Substitutions in a minibinder against cyp18

The target is the peptidyl-prolyl cis-trans isomerase cyp18 from Streptomyces antibioticus.

Target sequence: STVELNTSAGRIVLELNDAEAPKTVENFLAYVRSGHYDGTIFHRVISDFMIQGGGFTPDMQQKSTLAPIQNEADNGLRNDNYTVAMARTNDPHSATAQFFINVKDNAFLNHTSKTPNGWGYAVFGRVTEGQDVVDAIKGVKTGSSRGHQDVPVQPVVIESAKILG

Starting binder sequence: MKKHNFKSKENEKAFLKAFELFEKIVKRSKKLGLKKKALITEEEEKEMEELLDKLTSKELIALYHEMKEAHPEYIKSFAEPFAKAIRKDQ

Predicted starting complex, target first:
């Protein structure tokens, strides 16, 4: 499956790992189809690490989500540069809507064991168009906002998310 | 080691102590003939976790990269402490 993110910084195209991360891809596509990502932001941006979004509106209100999914990080996919993975809480099986795009090879996020600290983060796709857009987003000015760190000073908005095929 | 901005002097101290602990573990592992895997004791893992927990996300990423630059062959052995420390993921 292929998803287009039209952002205020430009267009990003994701190719998804339907075979390796079937539950994660199904979950992500459900949020895309429902319009959940439309109007959300990249609310956590760390230039040497990743850009994270899909959970908050520009006023930092968290949107409601579907039920959490099982972590598929044991699928052999790595958190390499320009891969897309699911954000979550300390519970390995708590991912819902939020995702991040790696902007470095982040091997410490990879699955090492079925323990709380070793489960890692489930990669479910990669950026195939708009890597330059991702690089522009990672470099934006950030600051603290309403108790959150690393928040872009000017919001980077996902204006729409669409399934292309 | 590159110059970094720290939230506080306490954060800088924790950062430097974590790097020092890393260097100690690597040095011992090399002496034992371990070429790609650091031998980390349970006590050292707990100490590393406590030090990393004091750091901001930006400081954690900076530390990870300093450690990787210094001893890339051993950095995989430290993945779990860093994964735990970056638990602000949502």
């Amino acid at each position: 499956s292929t998803v287009e993110l039209n952002t205020s910084a430009g267009r990003i195209v994701l190719e998804l790992n339907d075979a390796e991360a079937p539950k994660t891809v199904e979950n992500f596509l459900a949020y895309v189809r429902s319009g959940h990502y439309d109007g959300t932001i990249f609310h956590r941006v760390i230039s040497d690490f990743m850009i994270q979004g899909g959970g908050f509106t520009p006023d930092m209100q968290q949107k409601s989500t579907l039920a959490p999914i099982q972590n598929e990080a044991d699928n052999g996919l790595r958190n390499d540069n320009y891969t897309v993975a699911m954000a979550r809480t300390n519970d390995p099986h708590s991912a819902t809507a939020q995702f991040f795009i790696n902007v470095k090879d982040n091997a410490f996020l990879n699955h090492t064991s079925k323990t709380p600290n070793g489960w890692g983060y489930a990669v479910f796709g990669r950026v195939t168009e708009g890597q330059d857009v991702v690089d522009a987003i990672k470099g934006v000015k950030t600051g603290s906002s309403r108790g959150h760190q690393d928040v872009p000073v000017q919001p980077v908005v996902i204006e729409s998310a669409k399934i292309l095929g | 080691m590159k110059k970094h901005n720290f939230k506080s002097k306490e954060n800088e101290k924790a950062f430097l102590k974590a790097f020092e602990l890393f260097e100690k573990i690597v040095k011992r592992s090399k002496k034992l003939g371990l070429k790609k895997k650091a031998l980390i004791t349970e006590e050292e893992e707990k100490e590393m976790e406590e030090l990393l927990d004091k750091l901001t996300s930006k400081e954690l990423i900076a530390l990870y990269h300093e450690m990787k630059e210094a001893h890339p062959e051993y950095i995989k052995s430290f993945a779990e402490p860093f994964a735990k420390a970056i638990r602000k993921d949502q």

All structures and binding outcomes here are predicted, not measured.

The first mutant carries Q90L at the binder's C-terminus, where the glutamine only grazes target Q52, A87, R88, T89 and Q98. The predicted effect is to strengthen binding. The leucine settles among target F49, M50, F100, L109 and Y121, and its backbone hydrogen-bonds to that of target R88. Filling this hydrophobic pocket probably explains the gain. This mutant becomes the parent, the best design so far, on which further substitutions are made.

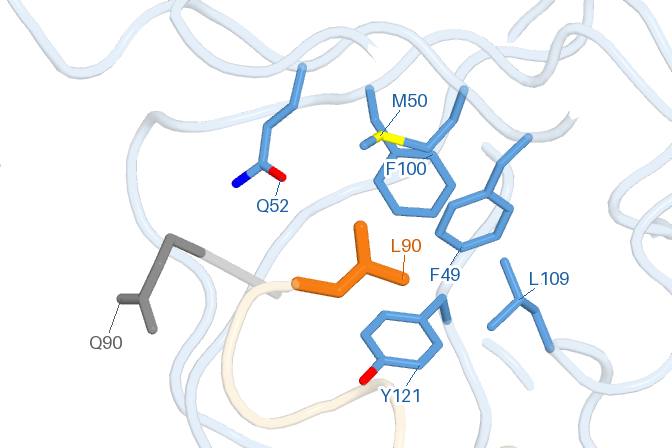
Q90L near target F49, F100 and Y121, with the old binder overlaid on the new pose, the old side chain gray, the new one orange and target residues blue. The close-ups each come from a single predicted structure, whose polar contacts are dashed; only those that persist from model to model count as bonds in the text.

E49L replaces a glutamate in binder helix 2 that has no stable contact with the target. Put simply, the mutant is expected to stick just as before. The leucine makes no lasting contact either, and the parent stays.

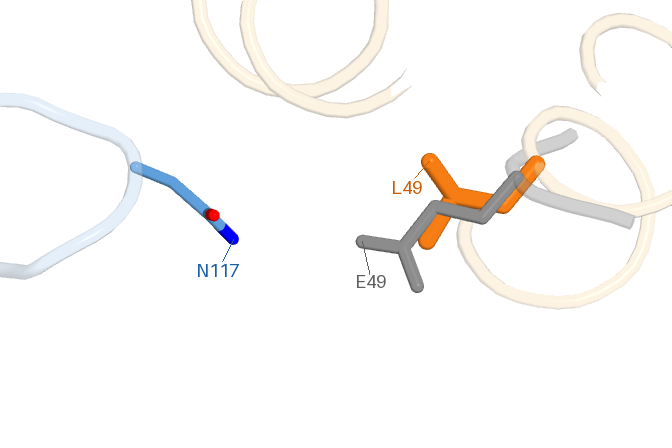
E49L, shown with target N117.

K58E reverses the charge of a helix 3 lysine that forms a salt bridge with target D150. If tested, it is predicted to come out far behind the parent. The binder can no longer be placed reliably on the target, plausibly because attraction to the aspartate has become repulsion. The lysine is kept.

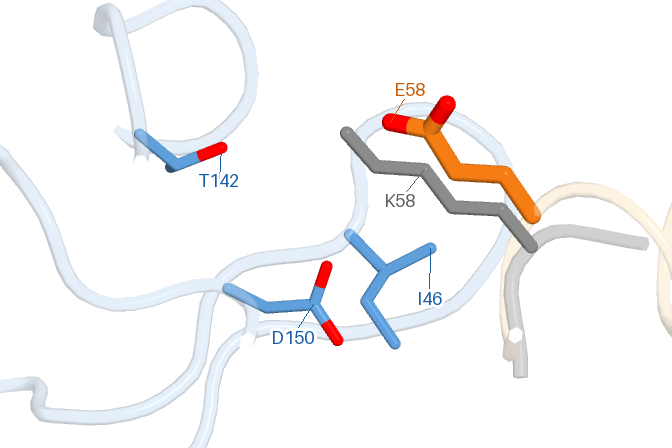
K58E, shown with target I46, T142 and D150.

The next mutant combines Y64W, E80S, K84Y and L90W. In the parent, Y64 in helix 3 rests on target F108, E80 in helix 4 hydrogen-bonds to target T112, both E80 and K84 touch target N117, and L90 fills the pocket. The computed verdict is a slightly impaired binder. W64 and Y84 keep the old partners, S80 loses the hydrogen bond, and W90 trades target M50, L109 and the R88 backbone bond for Q52 and A87. The bulky indole may fit less well, but its effect is not isolated. None is retained.

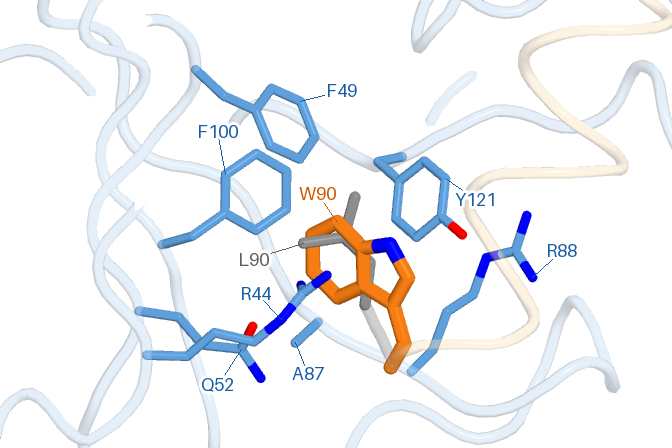
L90W, shown with target F49, Q52, A87, F100 and Y121.

E80N alone shortens and neutralizes the glutamate that bonds to target T112 and lies against N117 and G118. Following this substitution, the modelled complex shows essentially unchanged binding. Asparagine still reaches target T112 and N117, suggesting that the charge is dispensable. The parent stands.

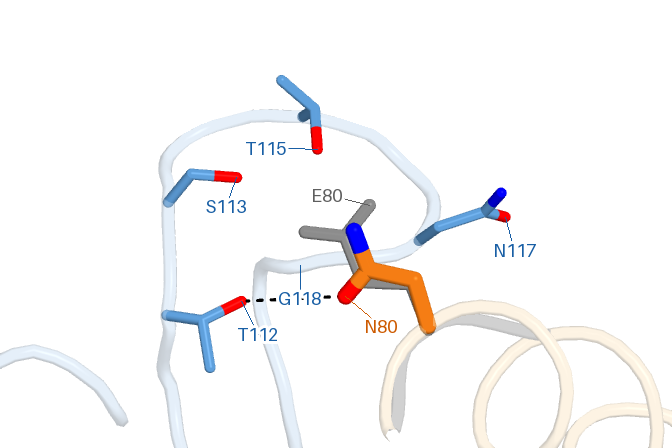
E80N, shown with target T112, N117 and G118.

N5K, A79F and D89I come together. Binder N5 sits in a loop with no steady partner; in helix 4, A79 touches target F108 and D89 forms a salt bridge with target R44. After these substitutions, the binder is predicted to hold on far more tightly. F79 covers target A107 as well as F108, while I89 gives up the salt bridge but still lies against target R44 and bonds to it through its backbone. K5 stays off the interface, and binder K58 gains a hydrogen bond to target T142. Extra nonpolar burial is a likely cause, though the credit cannot be divided. This is the new parent.

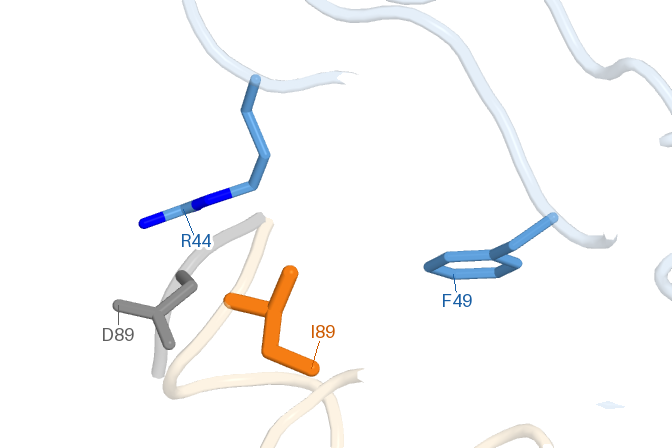
D89I, shown with target R44 and F49.

H65R, A83V and I89T follow. Binder H65, in helix 3, bonds to the backbone of target D48 and touches K104; A83 skims target F108 and N117; and I89 leans on target R44. Their predicted effect is to leave binding as it is. R65 adds hydrogen bonds to target D105 and N106, V83 meets the alanine's neighbours more fully, and T89 adds a hydrogen bond to target R44. Desolvating the polar groups may offset what the new bonds offer. The parent is kept.

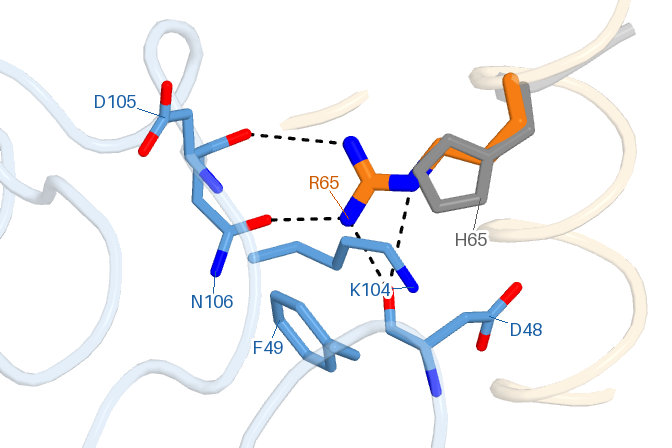
H65R, shown with target D48, K104, D105 and N106.

I61M changes a helix 3 residue lying against target D48 and F49. In short, the modelled binder sticks as well as before. Methionine keeps target F49 and exchanges D48 for F108, apparently an even trade, and the isoleucine stays.

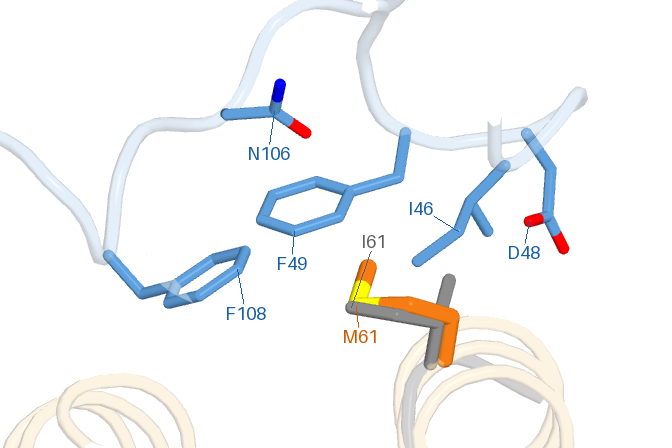
I61M, shown with target D48, F49 and F108.

Another mutant carries L16Y, E45Q, P81I and I86M. Of the old residues, only I86 in helix 4 engages the target, at F49, F108, L109 and Y121. In a test, it would be expected to finish level with the parent. M86 retains target F49 and F108 but loses L109 and Y121, while binder E80 gains hydrogen bonds to target T112 and S113. The losses may be minor or compensated. The other new residues stay off the interface, and nothing is carried forward.

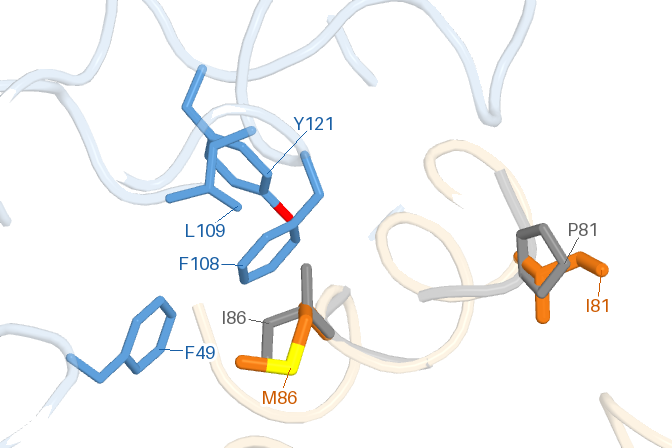
I86M and P81I, shown with target F49, F108, L109 and Y121.

I86L alone moves the branch point of that isoleucine, beside target F49, F108, L109 and Y121. The predicted verdict is an impaired binder. Leucine loses target L109 and Y121, but so does methionine, so that alone is no explanation. Here binder K58 and H65 also lose their hydrogen bonds to target T142 and D48, hinting that leucine's shape disturbs how helix 3 sits. I86 remains.

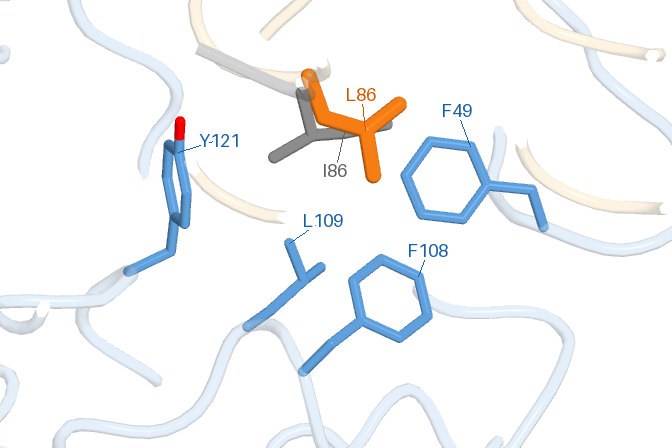
I86L, shown with target F49, F108, L109 and Y121.

E23L, A70E and S77G alter binder helices 1, 3 and 4 at positions without stable target contacts. With these in place, the complex shows about the same computed binding. The new residues do not engage the target either, and none is adopted.

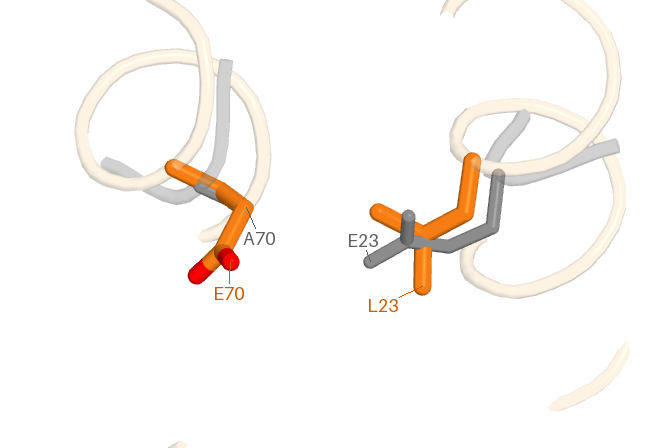
E23L and A70E, with no target residue near enough to draw.

E23L is then made by itself, at the same noncontacting site in helix 1. Afterwards the binder is predicted to hold on about as tightly as the parent. The leucine again finds no partner on the target, and the glutamate stays.

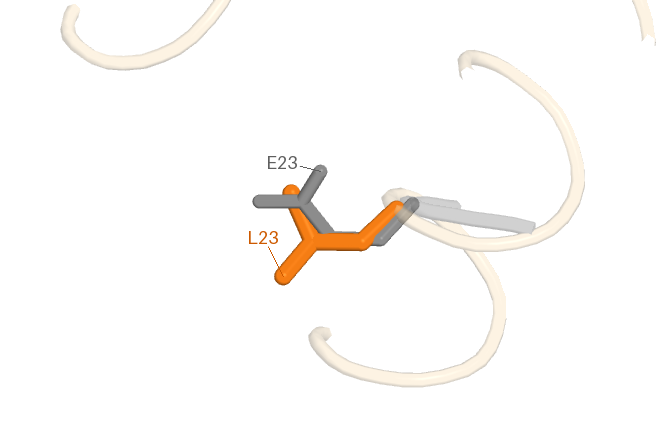
E23L, with no target residue near enough to draw.

I61W, K84M and L90M change binder residues that touch, respectively, target D48 and F49, target N117, and the hydrophobic pocket. What they do to predicted binding is weaken it severely. No dependable bound arrangement emerges, so there are no new contacts to interpret. Tryptophan may crowd position 61, or methionine may anchor less well at 90, but the cause is unresolved. The parent stands.

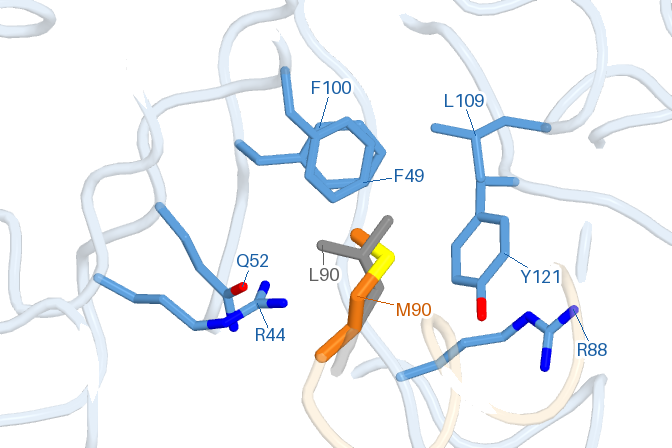
L90M, shown with target F49, F100, L109 and Y121.

F79Y, I86L and L90Q are combined next. Binder F79 covers target A107 and F108, while I86 and L90 share target F49, L109 and Y121. Put simply, this mutant is expected to stick far less tightly. The binder shifts on the target, and Q90 lies against target R44, out of the pocket, although Y79 keeps the old partners. This agrees with the single substitutions, which favor isoleucine over leucine at 86 and leucine over glutamine at 90. The set is dropped.

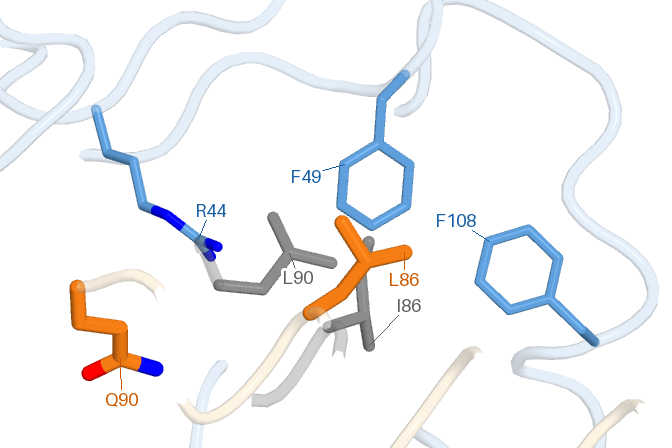
L90Q and I86L near target R44, F49 and F108, with the old binder overlaid on the new pose.

A14I and K31E in helix 1, M48F in helix 2 and P81I in helix 4 all replace binder residues with no lasting target contact. If tested, this mutant is predicted to come out ahead of the parent. The new residues also stay off the target, and the contacts do not explain the gain: binder E80 recovers its bond to target T112, but other contacts lapse, including that of I86 with target Y121. Better internal packing or a more regular helix 4 is possible, though P81I also appears in an earlier, neutral mutant. All four pass into the new parent.

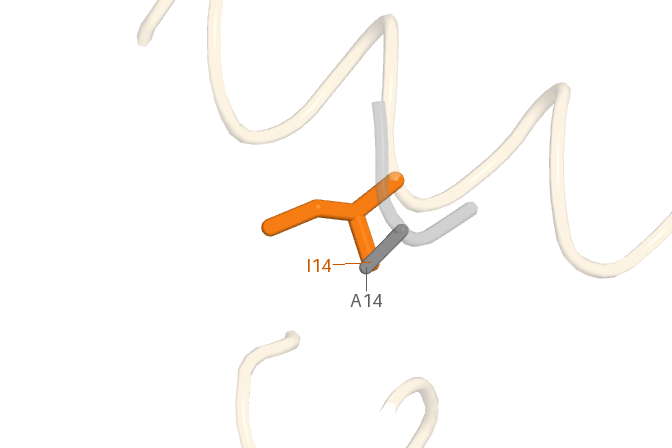
A14I, with no target residue near enough to draw.

I89N puts an amide where the isoleucine now lies across target R44, I46 and F49. The verdict on modelled binding is that it is impaired. Asparagine preserves the backbone bond to target R44 but loses the side-chain packing, and binder L90 loses touch with target F49. Since threonine is tolerated here, albeit alongside other substitutions, a compact β-branched shape may matter as much as hydrophobicity. I89 is kept.

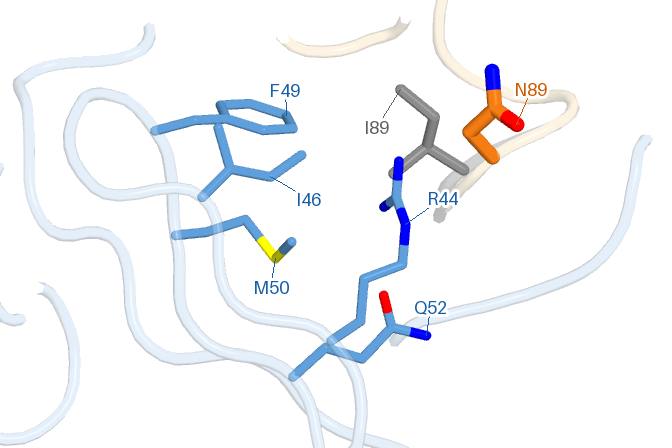
I89N, shown with target R44, I46 and F49.

I61F, F79Y, E80V and I89W span the interface. In the parent, I61 touches target D48 and F49, F79 covers target A107 and F108, E80 bonds to target T112, and I89 meets target R44, I46 and F49. Following these substitutions, the complex shows weaker predicted binding. F61 reaches target I46 and F108, Y79 keeps its partners, and V80 loses the hydrogen bond. W89 gains a backbone bond to target Q52 but leaves F49, and binder H65 comes away from target D48. The larger rings may unsettle the fit, though no single substitution can be blamed. The parent stays.

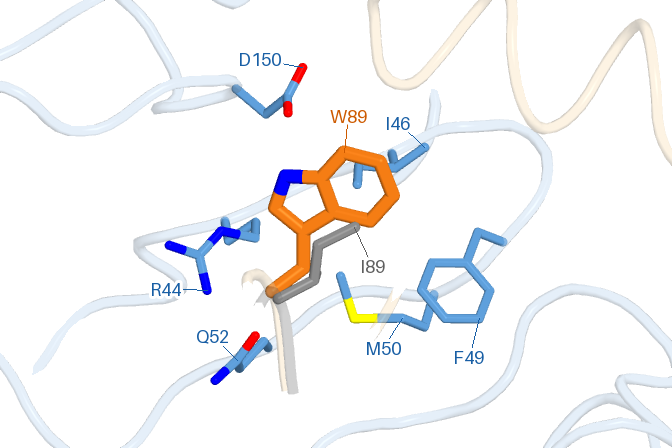
I89W, shown with target R44, I46, F49 and Q52.

The best design overall carries N5K, A14I, K31E, M48F, A79F, P81I, D89I and Q90L. It is predicted to bind far better than the starting binder, with a confidently modelled interface.

Final binder sequence: MKKHKFKSKENEKIFLKAFELFEKIVKRSKELGLKKKALITEEEEKEFEELLDKLTSKELIALYHEMKEAHPEYIKSFFEIFAKAIRKIL

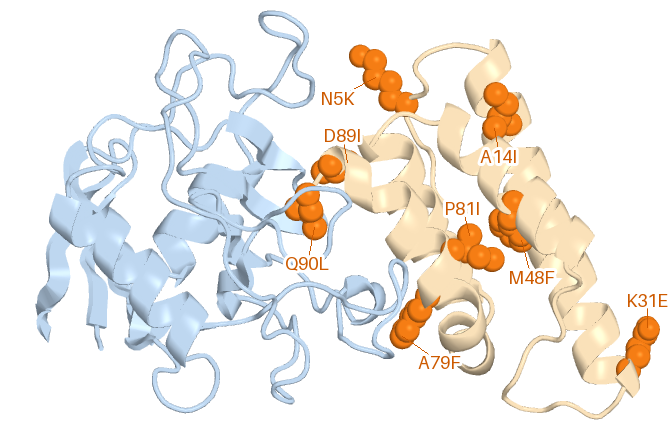
The final complex, with the target pale blue, the binder pale orange and side chains that differ from the start as orange spheres.

The predictions favor a leucine at binder position 90, seated among target F49, M50, F100, L109 and Y121, with its backbone bonded to target R88. Beside it they favor isoleucine at 86, against target F49 and F108, and a compact β-branched residue at 89, against target R44. Aromatic residues at binder 64, 79 and 82 gather around target F108, although the benefit of F79 is never isolated, and isoleucine or methionine at 61 covers target F49.

Around this hydrophobic centre, they favor lysine at binder 58, near target T142 and D150. Hydrogen-bonding side chains suit position 65, by the backbone of target D48, and position 80, by target T112, where no charge seems necessary. Binder K84 and R87 meet target N117, with R87 also bonding to target N90 and P116. Substitutions off the interface are mostly neutral, though one combination helps. The choices to avoid in the binder are glutamate at 58, leucine at 86, asparagine at 89 and glutamine at 90. Large aromatics at 61, 89 or 90 also look unpromising, but that evidence comes only from combined substitutions.